The target is a tail assembly chaperone, a type of protein that helps bacteriophages build their tails.

Target sequence: MSKLGTTRPTAVVNVVTNLNLLAEHQSANEELERLNRTQSSSDRLNSAYSKEIREQAKHIQKLEAQMDESTVCVKLRALKRTQYAEVTAKHPPREDNDVDSMFGVNTDTFGDDVIPLSIVDAWNKGTKKKVAFTGDDWAEEAEEFTDAQYSEFVQAVININRGATSVPFSQNASFMSRS

The starting design is a minibinder of 69 residues: QRSEERQKLFAEIFRLMIKISEKLKKKGASDDKQEQFRKLMKEFKENMGNEAFLRKYRRQFRQLLNQLQ

Here is the predicted structure of the unmutated complex.
Amino acid sequence: MSKLGTTRPTAVVNVVTNLNLLAEHQSANEELERLNRTQSSSDRLNSAYSKEIREQAKHIQKLEAQMDESTVCVKLRALKRTQYAEVTAKHPPREDNDVDSMFGVNTDTFGDDVIPLSIVDAWNKGTKKKVAFTGDDWAEEAEEFTDAQYSEFVQAVININRGATSVPFSQNASFMSRS
Amino acid sequence: QRSEERQKLFAEIFRLMIKISEKLKKKGASDDKQEQFRKLMKEFKENMGNEAFLRKYRRQFRQLLNQLQ
């Protein structure tokens, strides 16, 4: 623990491994809403209708448990300042690339170097059990990610290492611009 | 939960910027579209600390990308 009480920032990235479950969950909720919305008959009061609603609710709960169990949480921690500087120095922005210039790094190559160094924990979201996923696993496992999933890791690691760069708003300026 | 949604919005915007940059290089960038991109990135950089604006910037970057397709 530092003498000043500072700690390096962290972020958690959730990797959903089965996106079909998300679509099934949405469809199941739409069906439950339809069942509850159809109130023009006495079907709601008979036992067959009540059972259908209960079975749909159980289906949704099962899907939610499956979605959580298909989600791995990966915790990233910012590198020490000098270590981060060493990694960024190996991945300088490409010439005449506006995105690289904005972030100060080669956005094509930086992630695969910095992310493995930043992984400090992983667990299954649903079971809470530890998942064996470390920086040594990154290169192989990242090949299976969608572009969206990969981008989430890149942005998360950049954000925690750059920190919040906003100086707290002046109270006067912040209040005056409030709308 | 809210932190997770903010991270996803940032990641989407980041991915959009990369795609726009690639399209501008492939097409031999129009000065007009290049300037629009740089202006939008500058605005985003200045305002990215305000979560209320993130969806606006995602929409604006999406619109720019669509104009390049």

The site centers on two helical stretches of the target, one bearing Asp98, Val99, Met102 and Phe103, the other running from Asp147 through Gln155. Nearby loops and a strand containing Val12 and Asn14 complete it. The binder's first helix spans the site, while its second lies against the stretch from Asp98 to Met102.

All structures and binding effects described here are computed, not measured. Each candidate carries one mutation and is compared with the reference, the best design up to that point, which is initially the starting design.

## Lys45 to isoleucine

With isoleucine in place of Lys45, on the binder's second helix, predicted binding is reduced. Lysine packs against the target's Met102, and isoleucine reaches both Met102 and Phe103. However, the binder's Phe44 loses Met102, and its Arg15 loses the target's Asp147. A branched hydrophobic side chain seems well matched to this nonpolar patch, but its local gain may come at the expense of the fit elsewhere.

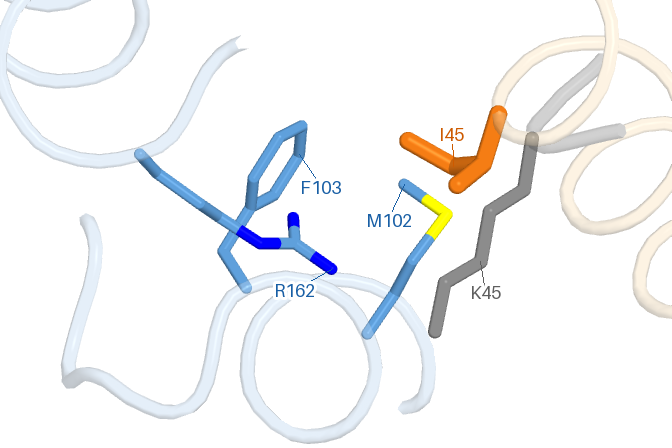
Isoleucine in place of Lys45 near Met102 and Phe103, with the old side chain gray, the new one orange and target residues blue. Throughout, dashed lines are the polar contacts of just the one model drawn; only those that persist from model to model count as bonds in the text.

## Phe14 to leucine

Leucine in place of Phe14, on the first helix, makes the modelled interaction much weaker. The phenyl ring lies among the target's Phe103, Thr107, Ser151, Val154 and Gln155, bridging the two helical stretches. With leucine, no reliable binding arrangement emerges. The smaller side chain probably cannot fill the space that the ring occupies.

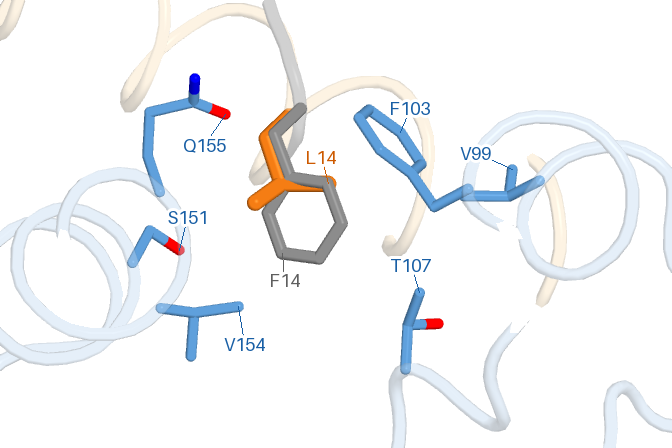
Leucine in place of Phe14, with the target's Phe103, Thr107, Ser151, Val154 and Gln155.

## Arg38 to asparagine

Placing asparagine at the second helix's Arg38 is predicted to destabilize the complex. Arginine lies against the target's Asp98 and forms a salt bridge with it, whereas the short, neutral asparagine only grazes it. Nearby packing also shifts: the binder's Phe37 and Met41 lose the target's Val99, while Phe37 picks up Asp98 and Phe14 picks up Val99. These exchanges apparently do not repay the lost charge pair.

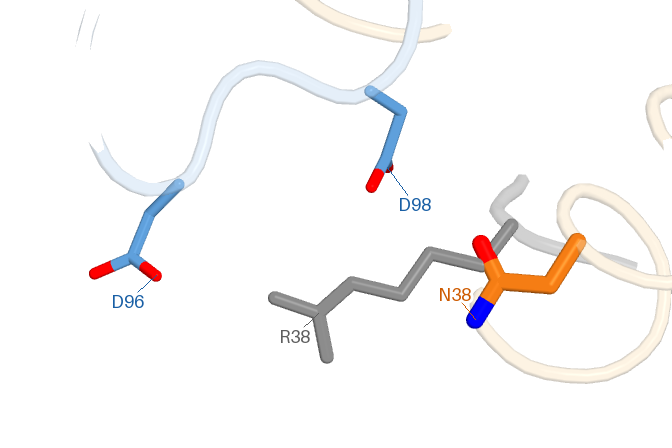
Asparagine in place of Arg38, with the target's Asp96 and Asp98.

## Met41 to phenylalanine

When phenylalanine takes the place of Met41 on the second helix, predicted binding is greatly reduced. Methionine nestles against the target's Asp98, Val99 and Met102, but this candidate has no dependable placement on the target. Both side chains are nonpolar, which suggests that the broad, rigid ring is the wrong shape for the space.

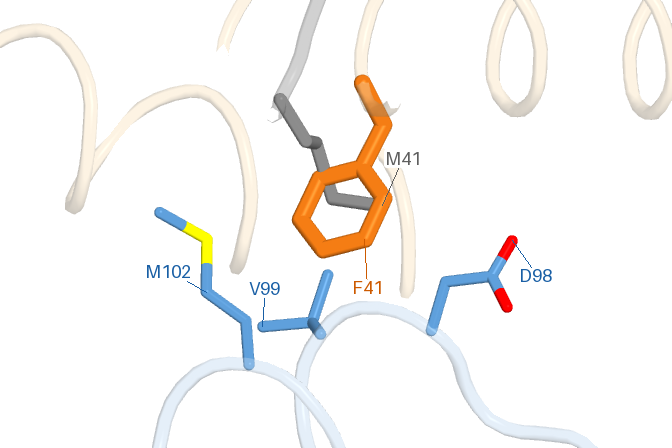
Phenylalanine in place of Met41, with the target's Asp98, Val99 and Met102.

## Ala11 to valine

Valine in place of Ala11, on the first helix, gives weaker predicted binding. It keeps alanine's packing against the target's Ser151 and Glu152 and adds Gln155. Yet hydrogen bonds disappear elsewhere: from the binder's Glu4 to Asn14, from Gln7 to the Val12 backbone, and from Gln34 to Asp98. Extra bulk where the helices approach closely may push the binder out of register.

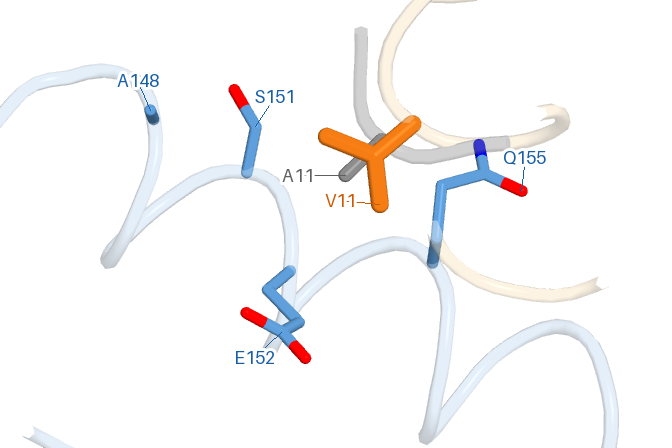
Valine in place of Ala11, with the target's Ser151, Glu152 and Gln155.

## Lys8 to tyrosine

The modelled interaction gets weaker with tyrosine in place of Lys8. This first-helix lysine only brushes the target's Glu152, and tyrosine finds no lasting partner. The binder's Ala11 also loses the target's Ser151, and Arg15 loses Asp147. A positive charge near Glu152 may be useful even without close contact.

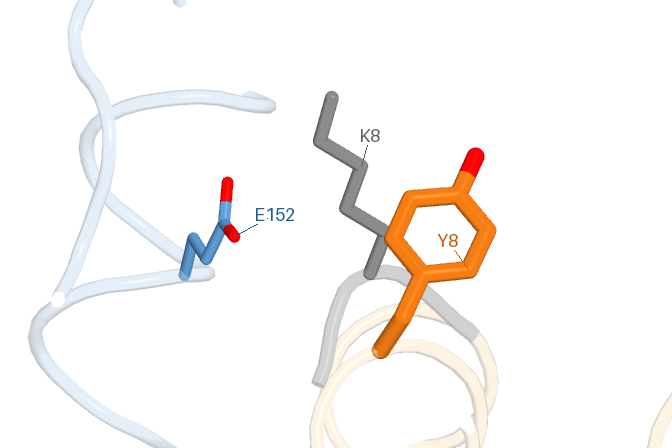
Tyrosine in place of Lys8, with the target's Glu152.

## Ala11 to glutamine

Glutamine in place of the binder's Ala11 is predicted to destabilize the complex severely. Alanine's methyl group fits against the target's Ser151 and Glu152, while the glutamine candidate cannot be positioned with confidence. As with valine, crowding is a likely cause, and the longer polar side chain seems harder still to accommodate.

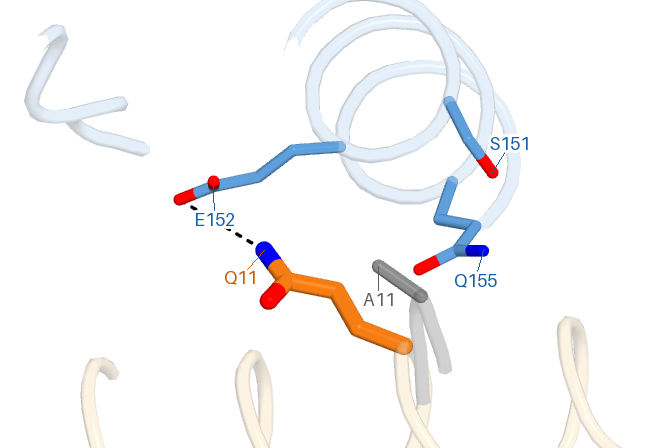
Glutamine in place of Ala11, with the target's Ser151, Glu152 and Gln155.

## Lys8 to glutamate

With glutamate in place of the binder's Lys8, predicted binding is reduced. The faint contact with the target's Glu152 is gone, and the binder's Ala11 again loses Ser151. Like charges may repel here, but neutral tyrosine also fares worse, so removal of the positive charge is the simpler shared explanation.

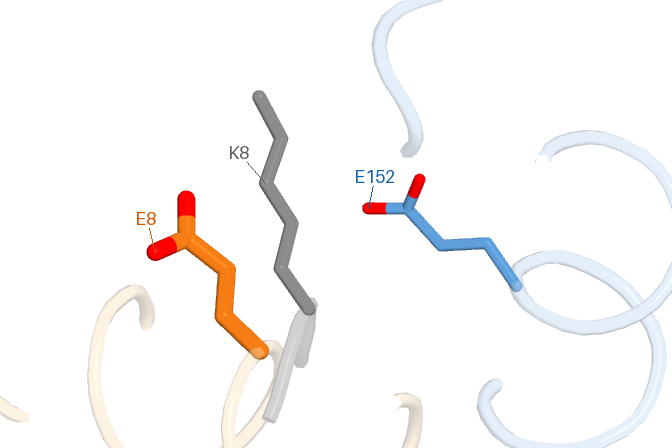
Glutamate in place of Lys8, with the target's Glu152.

## Met41 to glutamine

Predicted binding is far weaker with glutamine in place of the binder's Met41. No trustworthy complex is obtained to compare with methionine's packing on the target's Asp98, Val99 and Met102. Glutamine has a similar length, so polarity is the likely problem: its amide would give up water to sit beside nonpolar side chains.

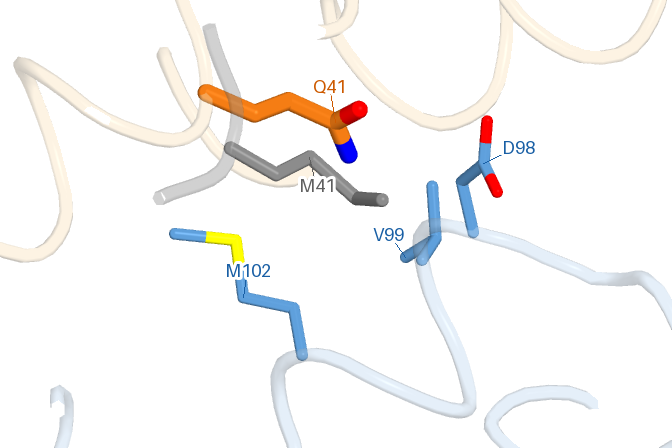
Glutamine in place of Met41, with the target's Asp98, Val99 and Met102.

## Phe14 to isoleucine

Isoleucine in place of the binder's Phe14 greatly reduces predicted binding. The ring that reaches from the target's Phe103 to Val154 and Gln155 is removed, and the binder's placement becomes uncertain. Leucine and isoleucine branch differently but fare alike, suggesting that this pocket needs the size and flat face of an aromatic group.

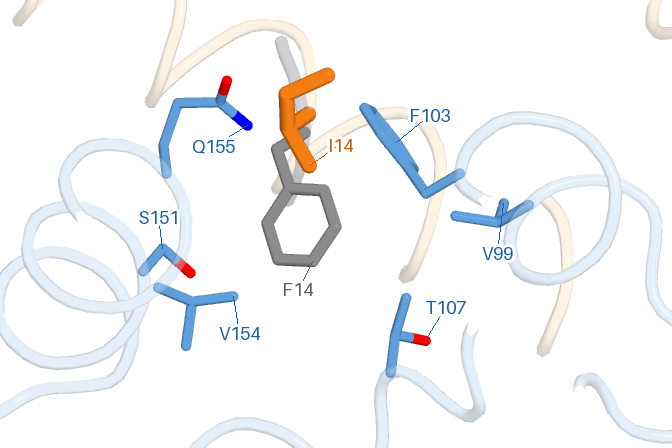
Isoleucine in place of Phe14, with the target's Phe103, Thr107, Ser151, Val154 and Gln155.

## Met41 to asparagine

The modelled interaction gets much weaker when asparagine replaces the binder's Met41. Again there is no convincing arrangement on the target. Asparagine is both polar and short, so it probably covers the target's Val99 and Met102 poorly compared with methionine.

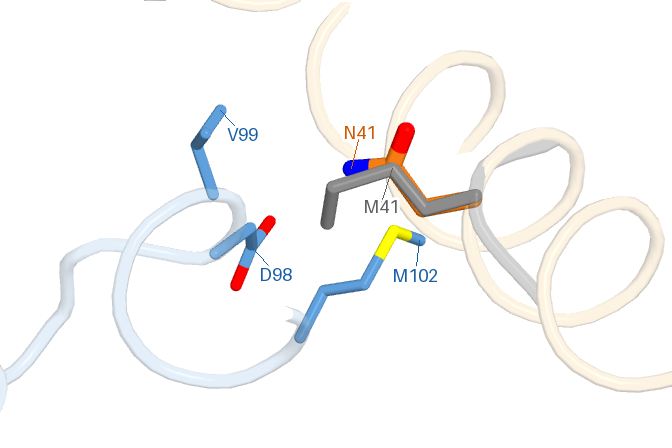
Asparagine in place of Met41, with the target's Asp98, Val99 and Met102.

## Met41 to arginine

Arginine in place of the binder's Met41 is predicted to destabilize the complex strongly. It could in principle pair with the target's Asp98, but no credible binding geometry results. Methionine's other neighbors, Val99 and Met102, presumably make a poor environment for a large charged group.

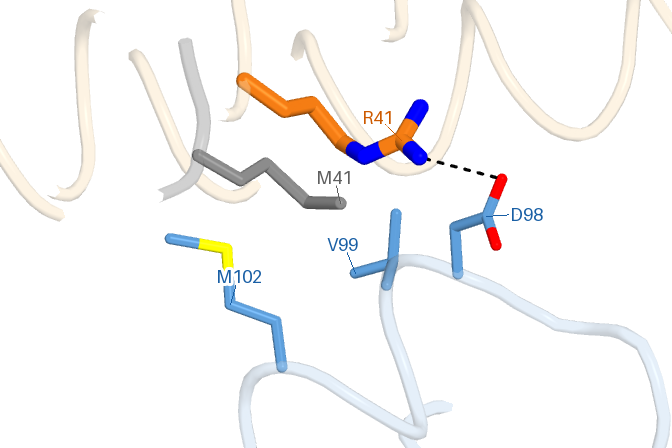
Arginine in place of Met41, with the target's Asp98, Val99 and Met102.

## Met41 to leucine

With leucine in place of the binder's Met41, predicted binding is improved. Leucine keeps the packing against the target's Asp98 and Met102 and gives up Val99, so the contacts alone do not explain the gain. It is nonpolar, close to methionine in volume, less flexible and favorable in helices. Together, the variants suggest a space suited to a medium-sized aliphatic group. This candidate becomes the reference.

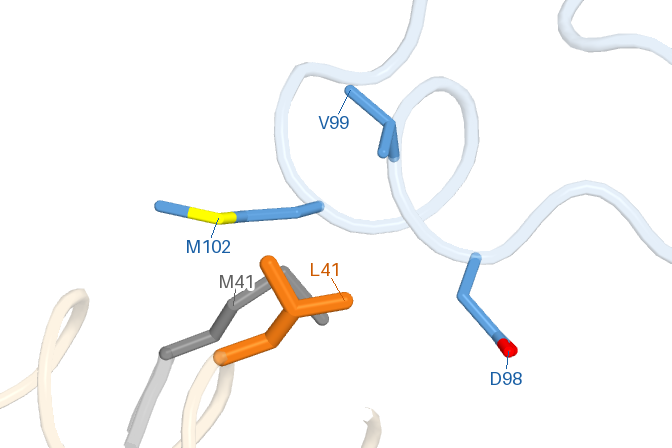
Leucine in place of Met41, with the target's Asp98, Val99 and Met102.

## Ser21 to histidine

Histidine in place of Ser21, on the first helix, makes the modelled interaction stronger. Serine scarcely reaches the target's Asn97 and Val99, whereas histidine packs against Asn97 and forms a hydrogen bond with it. The larger polar ring appears to close a gap beside this target loop. Farther away, the binder's Lys8 gains a salt bridge to the target's Glu152. The reference now carries Leu41 and His21.

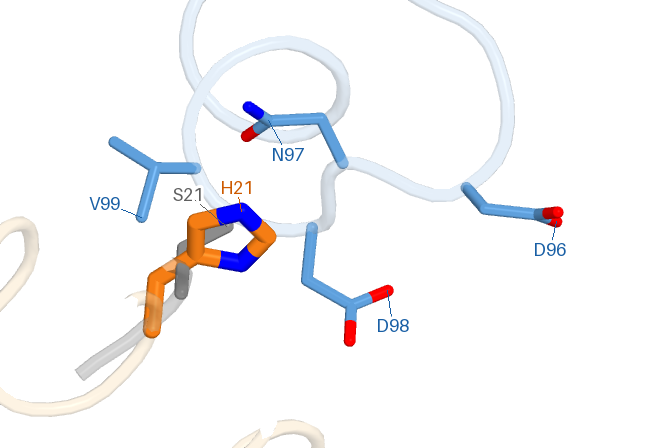
Histidine in place of Ser21, with the target's Asp96, Asn97, Asp98 and Val99.

## Gln7 to serine

Predicted binding is weaker with serine in place of Gln7, near the start of the first helix. Glutamine forms a hydrogen bond to the backbone of the target's Val12, while serine makes no persistent contact. The salt bridge from the binder's Lys8 to Glu152 is also lost. Serine can form hydrogen bonds, but is probably too short to reach the strand.

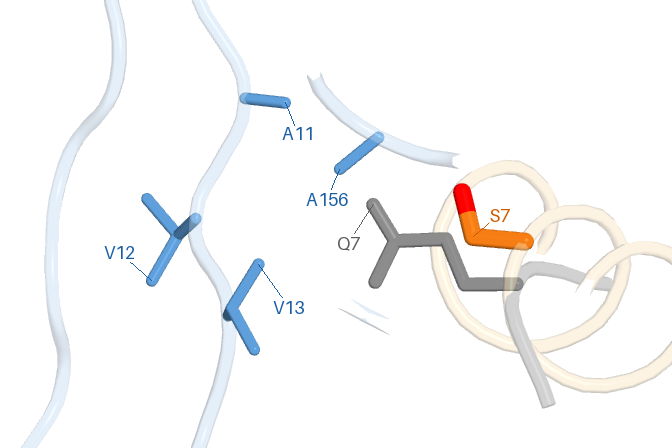
Serine in place of Gln7, with the target's Ala11, Val12 and Val13.

## Ala11 to glycine

Glycine in place of the binder's Ala11 sharply reduces predicted binding. Packing against the target's Ser151 and Glu152 dwindles to glancing contact with these residues and Gln155, and the binder's Lys8 loses its salt bridge. Removing the methyl group probably leaves a gap and loosens the helix. Since valine and glutamine also fare worse, alanine appears to match the space closely.

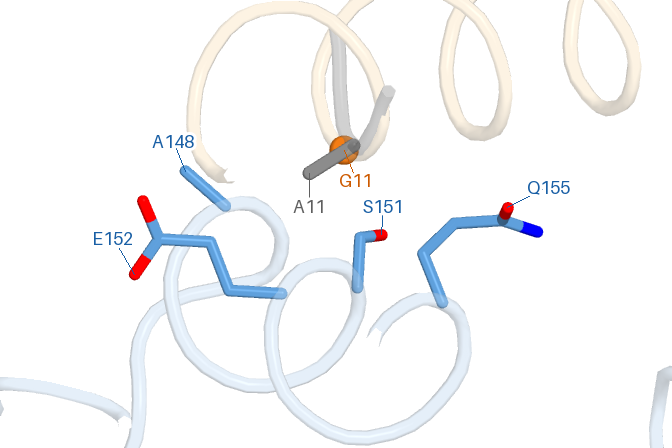
Glycine in place of Ala11, with the target's Ser151, Glu152 and Gln155.

## Phe44 to tyrosine

Tyrosine in place of Phe44, on the second helix, is predicted to stabilize the complex. Both rings pack against the target's Met102, and no new contact accounts for the difference. The added hydroxyl may suit a partly exposed position while preserving the aromatic contact with methionine. Tyr44 joins Leu41 and His21 in the reference.

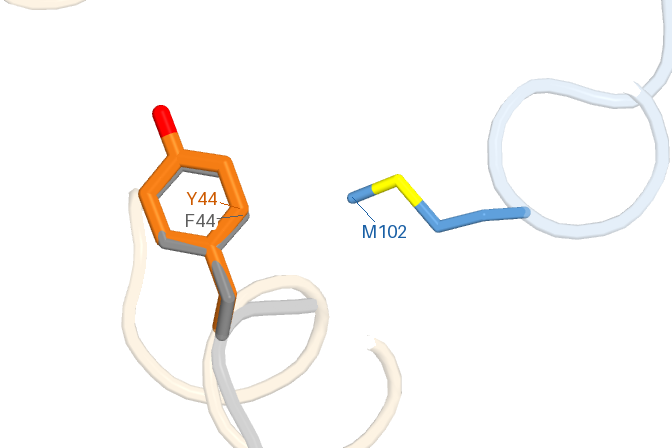
Tyrosine in place of Phe44, with the target's Met102.

## Arg15 to alanine

With alanine in place of Arg15, on the first helix, the modelled interaction gets much weaker. Arginine lies along the target's Asp147, Ala148 and Ser151, and alanine holds none of these contacts. Hydrogen bonds from the binder's Gln34 to Asp98 and from Lys45 to the Met102 backbone also vanish. The long side chain, with its positive charge near Asp147, may help seat the whole binder.

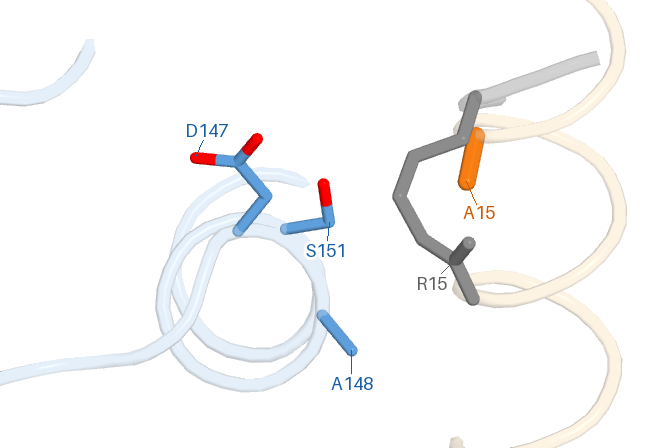
Alanine in place of Arg15, with the target's Asp147, Ala148 and Ser151.

## What the target asks of a binder

The best design combines His21, Leu41 and Tyr44. Its predicted binding is much stronger than that of the starting design, and its interface is modelled with confidence.

Final sequence: QRSEERQKLFAEIFRLMIKIHEKLKKKGASDDKQEQFRKLLKEYKENMGNEAFLRKYRRQFRQLLNQLQ

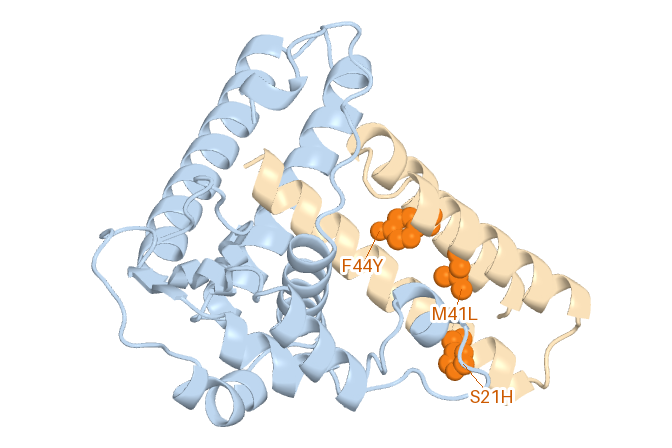
The final complex, with the target pale blue, the binder pale orange and the side chains that differ from the start as orange spheres.

At the center of the interface, the predictions favor closely fitted nonpolar side chains. These are phenylalanine at binder position 14 against the target's Phe103, Thr107, Val154 and Gln155, alanine at 11 against Ser151 and Glu152, and leucine at 41 against Asp98 and Met102. Tyrosine is preferred to phenylalanine at 44, also on Met102. The binder's Phe10, Met17 and Phe37 add packing, though their alternatives are untested.

Around this center, the predictions favor polar side chains long enough to reach their partners. The binder's Gln7 meets the target's Val12 backbone, His21 meets Asn97, Arg15 covers Asp147 through Ser151, and Arg38 pairs with Asp98. Lysine is preferred at 45, where it both packs on Met102 and bonds to its backbone, and at 8, near Glu152, although that salt bridge is not a constant feature.

The changes to avoid, according to the predictions, are smaller aliphatic groups at 14, larger or smaller residues at 11, polar, charged or aromatic groups at 41, and shortening or neutralizing the side chains that reach the target's polar rim. An added local contact is a poor bargain when it disturbs the fit across the rest of the site.